Minibinder variants against ribosome-binding factor A

The starting design is a 63-residue, three-helix minibinder that lays helices 1 and 3 against ribosome-binding factor A from the Terrabacteria group.

Target sequence, possibly a single domain of the protein: MSHRIERVNMLLRQEISTLLARDVKDPRLAGLVSITAVECSMDLRHAKVYVSVLGSQEEKEEALKGLASASGFLHRELRLRLKLRHTPDLRFFPDDSIERGIRLSEVIDDLESQGTSSGGSAHKKAERP

Starting binder: SEEEIFRQAQAALNMLFEPAGKEPETIRRIIRILRRLLRESKDPRLSTVIRKLIAAYQAILAQ

This is the structural model for those sequences.
């Protein structure tokens, strides 16, 4: 059962990405936007769609509004294309994993250029009982 | 053109979340393309985003 949902998640991610690239013309989605993951509920009625938006905070907010505005269209197209028993309602959430990964990499580079002994392991253990 | 630079940057972003985008040789090639796009771009906002993409791919390589 859990592997079936993982397949549905991957399928939904692929199809949503295709529809956004080809069929959605909302100008709020003109920036660099990618669907990073989909988490569909076990009953297939709801799906969380995670979205990476590379741009300013304002561009991120506008992209999420554009996606919400397109959700009805996306739901209808998914229903027609995928023939799932239920087609999930879509909710869109920001994914900031790229920014987190970049920030962590920058902190590591700074620590290594200034001194490797100050690596975060000692600080983190001391601060987190 | 700036439109073409944008489209290639979008493709690189999409590839970041694909299994093939995790392959080190693919990442190195993508970074090389992105560095070329960065030199060609005249739009500061697009340049900023391309730098973020390069950093993201470099972080994956470091893992």
């Amino acid at each position: 059962m859990s592997h079936r949902i993982e397949r549905v998640n991957m399928l939904l991610r692929q199809e949503i990405s295709t529809l956004l690239a080809r069929d959605v013309k909302d100008p709020r989605l003109a920036g660099l936007v990618s669907i990073t993951a989909v988490e569909c509920s076990m009953d297939l009625r709801h799906a969380k769609v995670y979205v990476s938006v590379l741009g300013s905070q304002e561009e991120k907010e506008e992209a999420l509004k554009g996606l919400a505005s397109a959700s009805g269209f996306l739901h209808r197209e998914l229903r027609l294309r995928l023939k799932l028993r239920h087609t999930p309602d879509l909710r869109f959430f920001p994914d900031d994993s790229i920014e987190r990964g970049i920030r962590l990499s920058e902190v590591i580079d700074d620590l290594e250029s200034q001194g490797t002994s100050s690596g975060g392991s000692a600080h983190k253990k001391a601060e987190r009982p | 053109s700036e439109e073409e630079i944008f489209r290639q940057a979008q493709a690189a972003l999409n590839m970041l979340f694909e299994p093939a985008g995790k392959e080190p040789e693919t990442i190195r090639r993508i970074i090389r393309i992105l560095r070329r796009l960065l030199r060609e771009s005249k739009d500061p906002r697009l340049s900023t985003v391309i730098r973020k993409l390069i950093a993201a791919y470099q972080a994956i390589l470091a893992q």

Every complex described here is a prediction, and each effect on binding is read from computed scores rather than measured.

On binder helix 1, F6, A9, Q10 and L13 gather around target L32, a loop residue, and Q10 and N14 form hydrogen bonds to the adjoining target strand at V33 and S34. Binder L16 and F17 meet target I98, with F17 also covering target S34, T36 and S52. Just past the helix, binder E18 forms a salt bridge with target R13. On helix 3, V49 and L53 rest against target L54, K52 and A55 touch target I102, and R45 pairs with target E59.

1. V49→Y and L53→Y together score far below the starting design. Both original side chains sit on helix 3 against target L54, and V49 also reaches target L32. With the tyrosines, the binder cannot be placed reliably. Two large rings may be too much for a site that holds smaller aliphatic groups, though neither is tested alone. The start remains the running best.

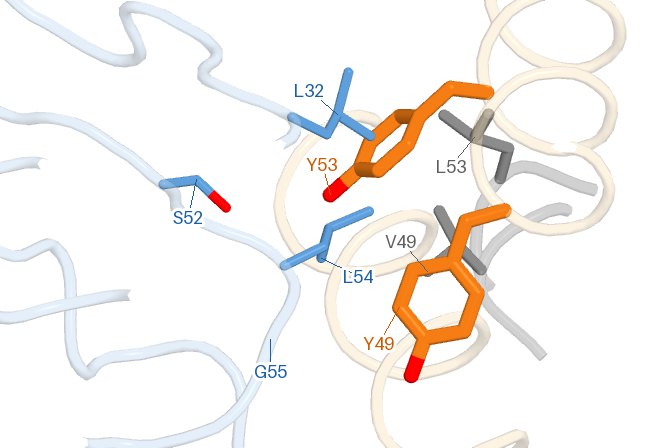
V49→Y and L53→Y beside target L32, S52, L54 and G55, with old side chains gray, new ones orange and target residues blue. These views use one predicted model apiece and draw its polar contacts as dashes; the description keeps to bonds found in a majority of the models.

2. With T48→R and V49→E, the design is far superior by the score. Binder T48 has no lasting contact with the target, whereas the longer, positive R48 forms a salt bridge with target E59. E49 keeps the valine's contacts with target L32 and L54, although it brings a negative charge close to target E59. The new bridge plausibly outweighs that repulsion, but the gain belongs to the pair. Both replacements are carried forward.

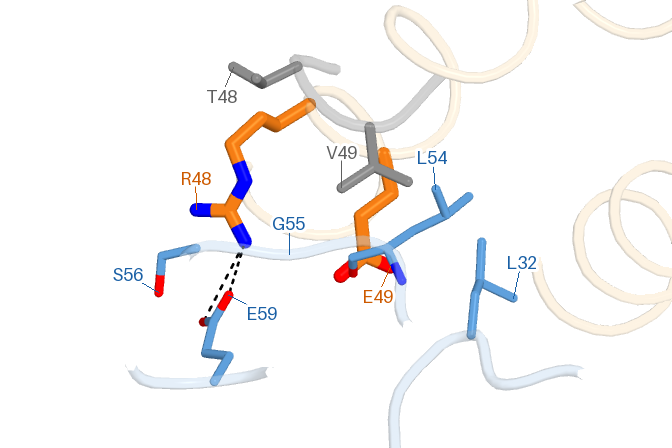
T48→R and V49→E with target L32, L54, G55, S56 and E59.

3. K52→L scores above the running best. In the round 2 design, this helix 3 lysine donates a hydrogen bond to the backbone of target G55; leucine instead lies against target L54. Nearby, binder E49 gains a hydrogen bond to the backbone of target L32 and no longer sits close to target E59. Added nonpolar contact and a better-placed glutamate probably both help. L52 is kept.

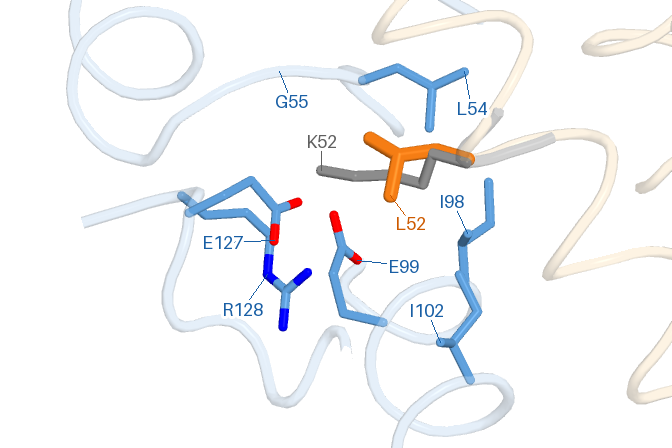
K52→L among target residues including L54, G55, I98 and I102.

4. The pair F17→Y and E49→I is far inferior by the score. In the running best, F17 covers target S34, T36, S52 and I98, while E49 bonds to the backbone of target L32. The variant has no dependable pose. Isoleucine cannot supply that side-chain hydrogen bond, and the tyrosine hydroxyl may lack room, but either explanation is an inference. Neither replacement is retained.

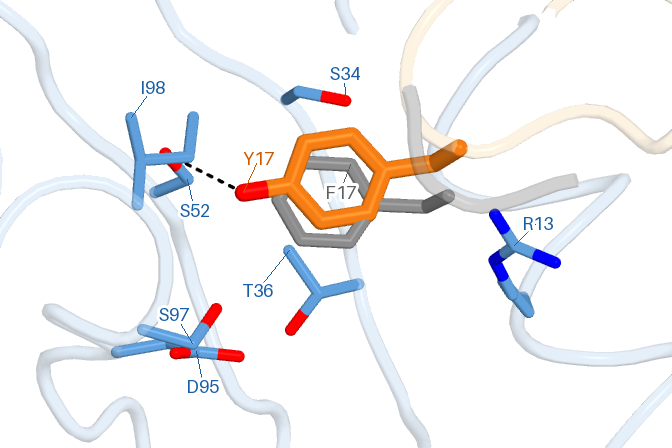
F17→Y with target R13, S34, T36, S52 and I98.

5. S47→R scores about level with the running best. Although it neighbours the salt-bridging R48 on helix 3, position 47 makes no consistent target contact as either serine or arginine. An extra positive charge seems to offer little without a partner, and S47 stays.

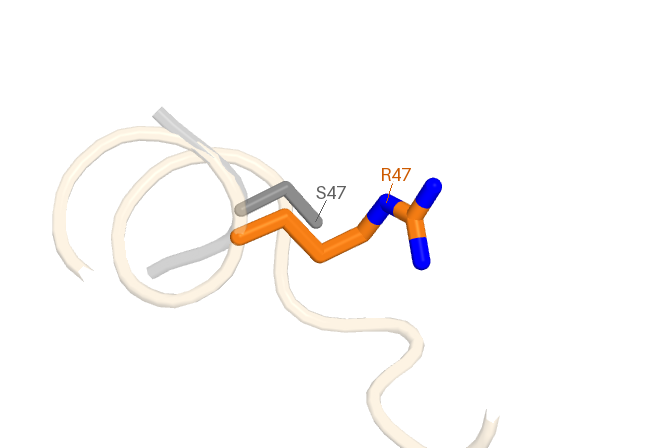
S47→R, with no target residue near enough to be drawn.

6. Combining L46→I with L52→Y puts the score far below the running best. These helix 3 leucines lie against target L32 and L54, respectively. In the shifted pose, I46 loses contact and Y52 meets target I108. Binder E49 also loses its backbone hydrogen bond, and R45 and A56 stop packing against target E59 and I102. Altered branching, added bulk or both may unseat the helix, so the leucines remain.

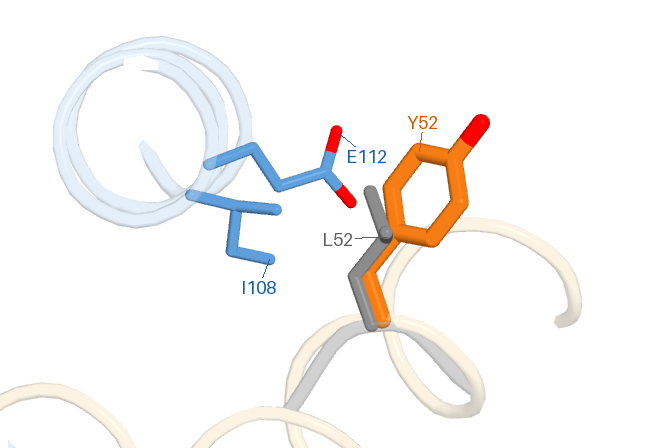
L52→Y near target I108 and E112, with the old binder laid onto the new pose.

7. E18→I with L52→K is far inferior by the score. The first replacement removes the loop charge that pairs with target R13, and the second takes away the leucine against target L54. No trustworthy placement emerges. Round 3 already favors leucine over lysine here, and losing the salt bridge probably adds to the cost. Both are dropped.

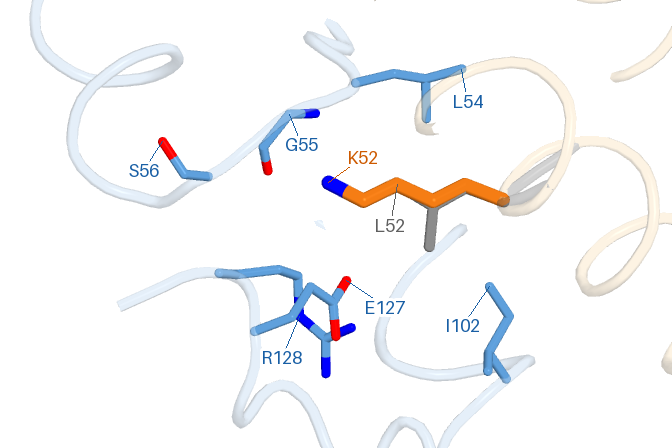
L52→K near target L54, G55 and I102, with the variant laid onto the earlier design's pose.

8. F17→R and L52→M score far below the running best. The binder slides, so that R17 meets target V107 and L111 and M52 meets target S105 and I108, in place of their former strand and loop partners. The salt bridge to target R13 disappears, as do the contacts of binder F6 with target A30 and binder A55 with target I102. A charged side chain may be a poor substitute for the phenyl ring, though methionine could contribute. The running best stands.

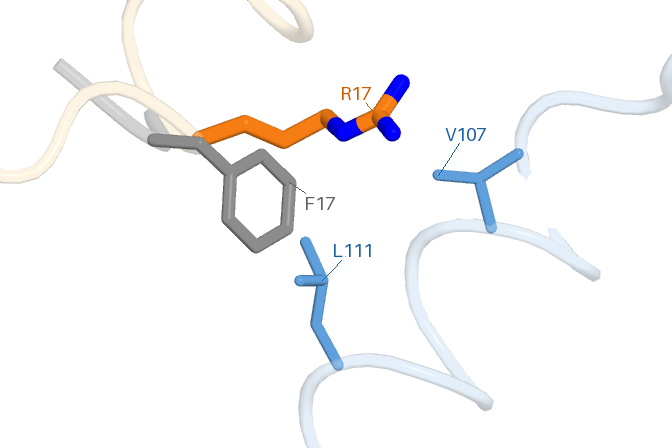
F17→R beside target V107 and L111, with the old binder superposed on the new pose.

9. A variant carrying F6→V and G21→S is far inferior by the score. On helix 1, F6 spans target loop residues A30, G31 and L32; valine holds no stable contact, and the binder sits differently. Binder loop position 21 has no regular partner before or after. Losing the ring is a likely cause, but replacing glycine could also constrain the loop. Neither is kept.

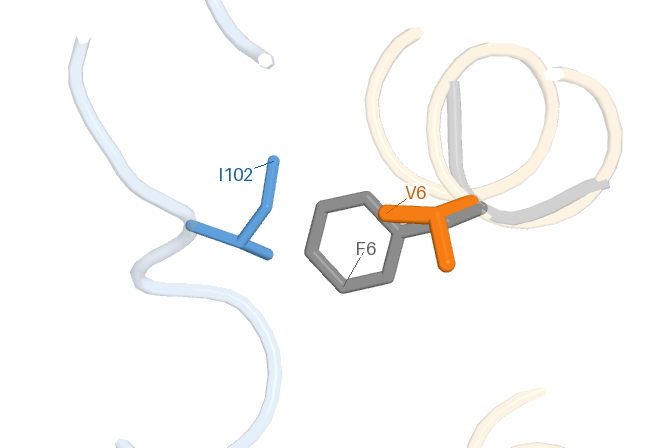
F6→V and target I102, with the old binder laid onto the new pose.

10. F6→M plus M15→F scores below the running best. The binder adopts another pose, with M6 against target I98. Binder position 15, previously outside the interface, now puts its ring on target G31 and L32 and its backbone in a hydrogen bond with target S34. The target loop may attract whichever phenylalanine is available, at the expense of the original arrangement. The variant is set aside.

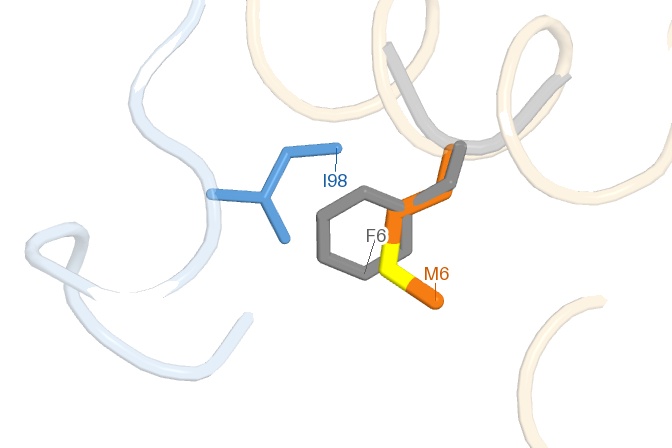
F6→M beside target I98, with the old binder overlaid on the new pose.

11. On its own, N14→W is inferior by the score. The helix 1 asparagine forms a hydrogen bond with target S34, while tryptophan lies on target T36 and S52 in a different pose. The larger surface apparently does not compensate for losing a compact polar contact and the original seating. N14 stays.

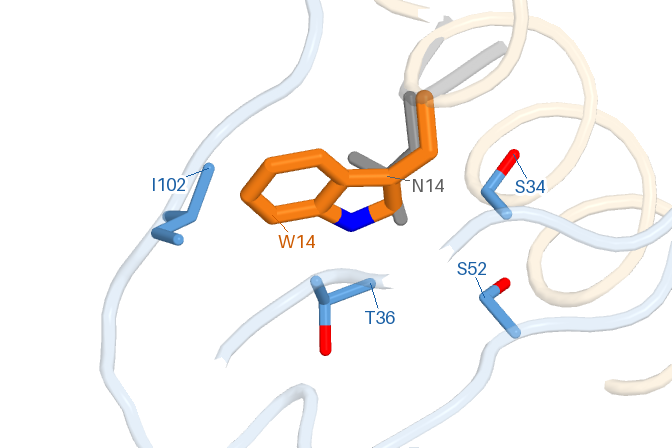
N14→W with target S34, T36, S52 and I102, the old binder laid onto the new pose.

12. L13→N together with A59→S scores far below the running best. Binder L13 nestles among target L32, V33, S34 and L54. Asparagine forms a hydrogen bond to target S34 but packs only against target L32. On helix 3, S59 loses the alanine's glancing contact with target G101 and S105, and A56 leaves target I102 as the pose shifts. The new bond seems not to repay the lost packing, and neither replacement is adopted.

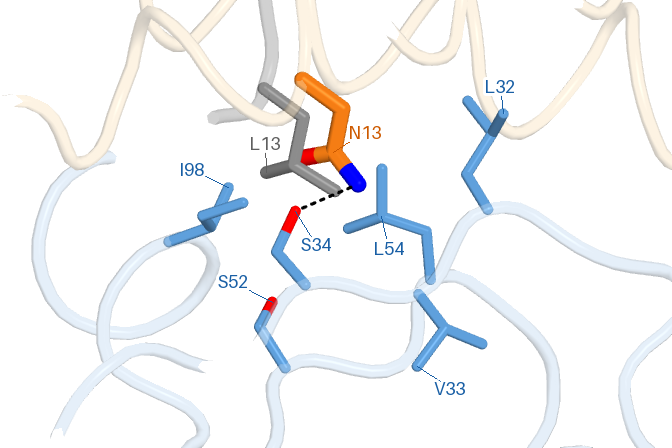
L13→N among target L32, V33, S34, S52 and L54.

13. The single replacement L16→K is far inferior by the score. Leucine, near the end of helix 1, rests on target I98, and with lysine the binder finds no reliable position. Putting a charge against that nonpolar side chain is the probable difficulty. L16 is retained.

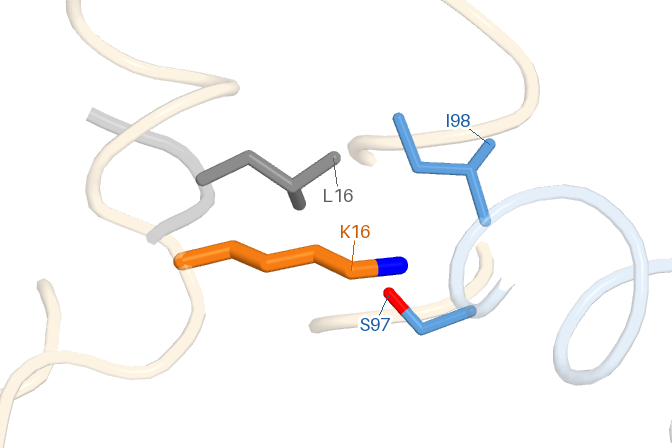
L16→K near target S97 and I98, with the variant superposed on the earlier design's pose.

14. With L16→M and E49→H, the score falls far below the running best. In a shifted pose, M16 no longer touches target I98. H49 meets target S105 and I108, giving up the glutamate's packing and hydrogen bond around target L32, and binder L46 loses that residue too. Both helices shed contacts, so the cost cannot be assigned to one replacement. Both are discarded.

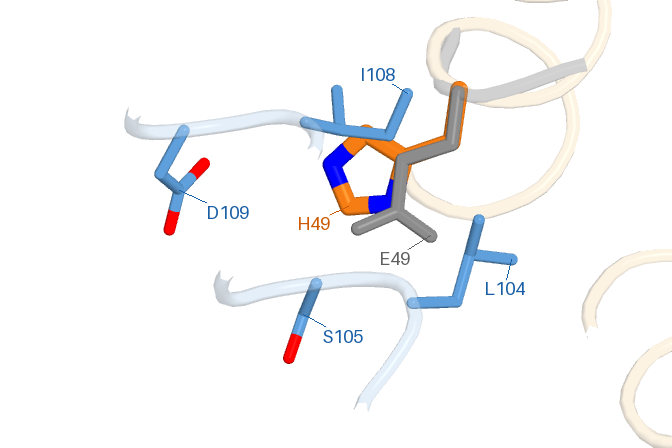
E49→H with target L104, S105, I108 and D109, the old binder laid onto the new pose.

15. L16→W scores far below the running best. Tryptophan still lies against target I98, while on helix 3 binder R45 stops packing against target E59. These contacts do not explain so large a drop. Taken with round 13, the result suggests that leucine's shape matters as well as its nonpolar character, and it stays.

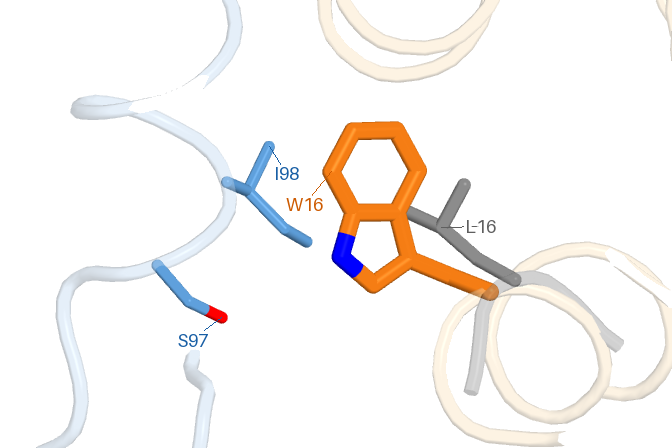
L16→W next to target S97 and I98.

16. E18→D and A55→I are jointly inferior by the score. Aspartate keeps the negative charge but is a carbon shorter, and the salt bridge with target R13 dwindles to a marginal contact. I55 touches target I102, just as alanine does. Insufficient reach in the binder loop is the more visible explanation, although crowding on helix 3 is not excluded. The running best is unchanged.

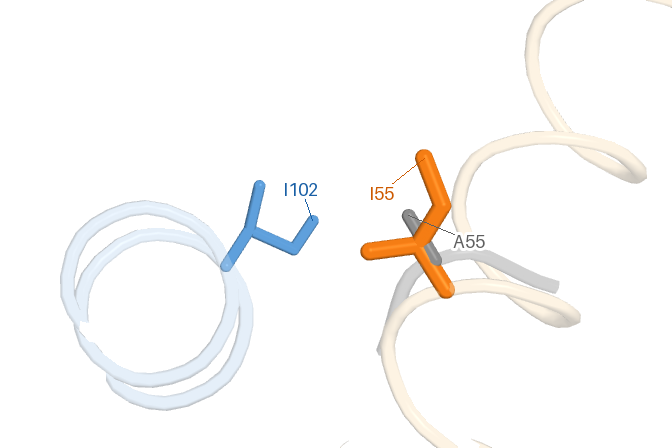
A55→I against target I102.

17. Pairing F6→V with A59→S gives a score far below the running best. The binder lies differently, with V6 on target I108, away from the loop that F6 covers, and S59 lacks the alanine's faint contact with target G101 and S105. The resemblance to round 9 points toward the missing ring, but A59→S also appears in round 12 and is never tested alone. Neither goes forward.

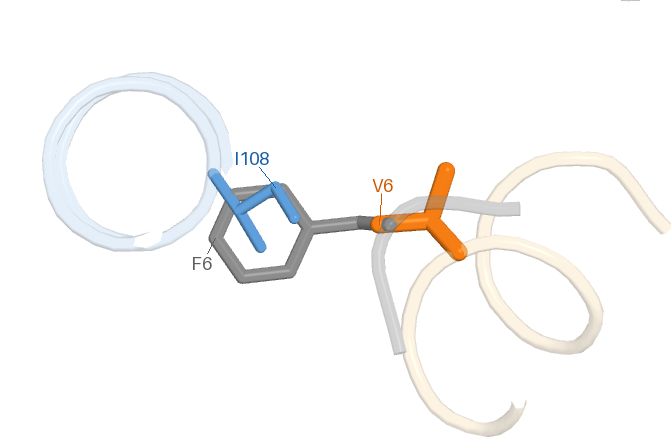
F6→V beside target I108, with the old binder overlaid on the new pose.

18. F6→M with Q10→I is far inferior by the score. F6 and Q10 lie a helical turn apart against target L32, and Q10 also bonds to the backbone of target V33. The variant's placement is too uncertain for its contacts to be read. Removing both the flat ring and the amide plausibly loosens this end of helix 1, and the original residues remain.

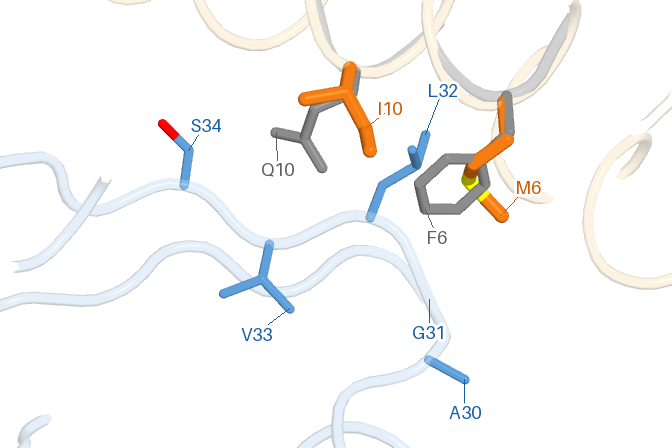
F6→M and Q10→I along target A30 to S34, with the variant laid onto the earlier design's pose.

19. L13→H with I27→V scores above the running best. Histidine preserves the leucine's contacts with target L32, V33, S34 and L54, extends to target S52, and forms hydrogen bonds with both serines. Binder Q10 and the backbone of binder N14 also gain hydrogen bonds to target S34. Unlike asparagine, the ring seems able to fill the site while pairing with its hydroxyls. Position 27, on helix 2, has no regular target contact either way, so H13 is the likelier contributor, though it is not isolated. Both replacements are kept.

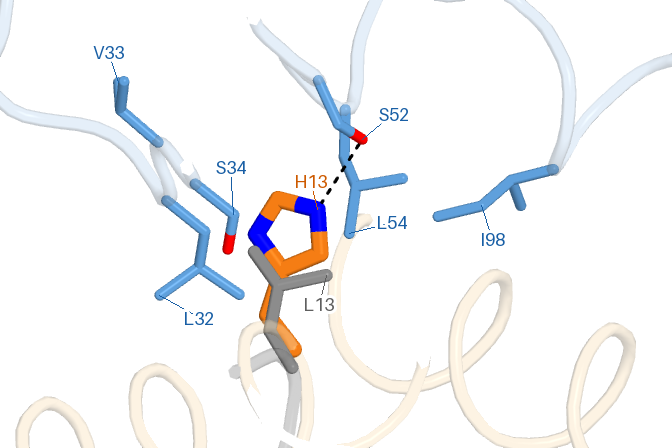
L13→H among target L32, V33, S34, S52 and L54.

The best design overall is that of round 19, which carries L13→H, I27→V, T48→R, V49→E and K52→L. It scores far above the start, and its interface is predicted with confidence.

Final binder: SEEEIFRQAQAAHNMLFEPAGKEPETVRRIIRILRRLLRESKDPRLSREIRLLIAAYQAILAQ

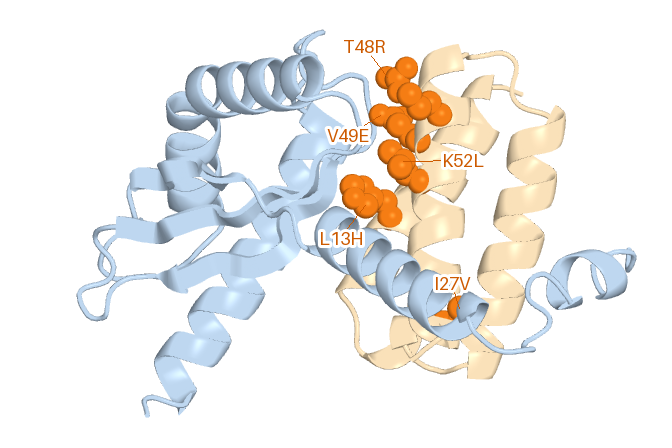
The whole final complex, with the target pale blue, the binder pale orange and side chains that differ from the start as orange spheres.

Against this target, the predictions favor close nonpolar packing around L32, L54, I98 and I102, with polar groups placed to meet nearby backbone and serine hydroxyls. On binder helix 1, that means phenylalanine at 6 over the target loop, leucine at 16 against target I98, and phenylalanine at 17 across the strands. Between them, amides at 10 and 14 supply hydrogen bonds, and histidine at 13 both packs and bonds to target S34 and S52.

On helix 3, the favored design has leucines at 46, 52 and 53, alanines at 55 and 56 facing target I102, and a glutamate at 49 that reaches the backbone of target L32. Long charged side chains complete the modelled interface, with binder E18 meeting target R13, and binder R45 and R48 meeting target E59.

The predictions most directly disfavor lysine or tryptophan at binder position 16, tryptophan at 14, and lysine in place of leucine at 52. With less certainty, because the replacements come in pairs, they also argue against giving up F6 or F17, putting asparagine at 13, shortening E18, or crowding the contact face of helix 3 with tyrosines.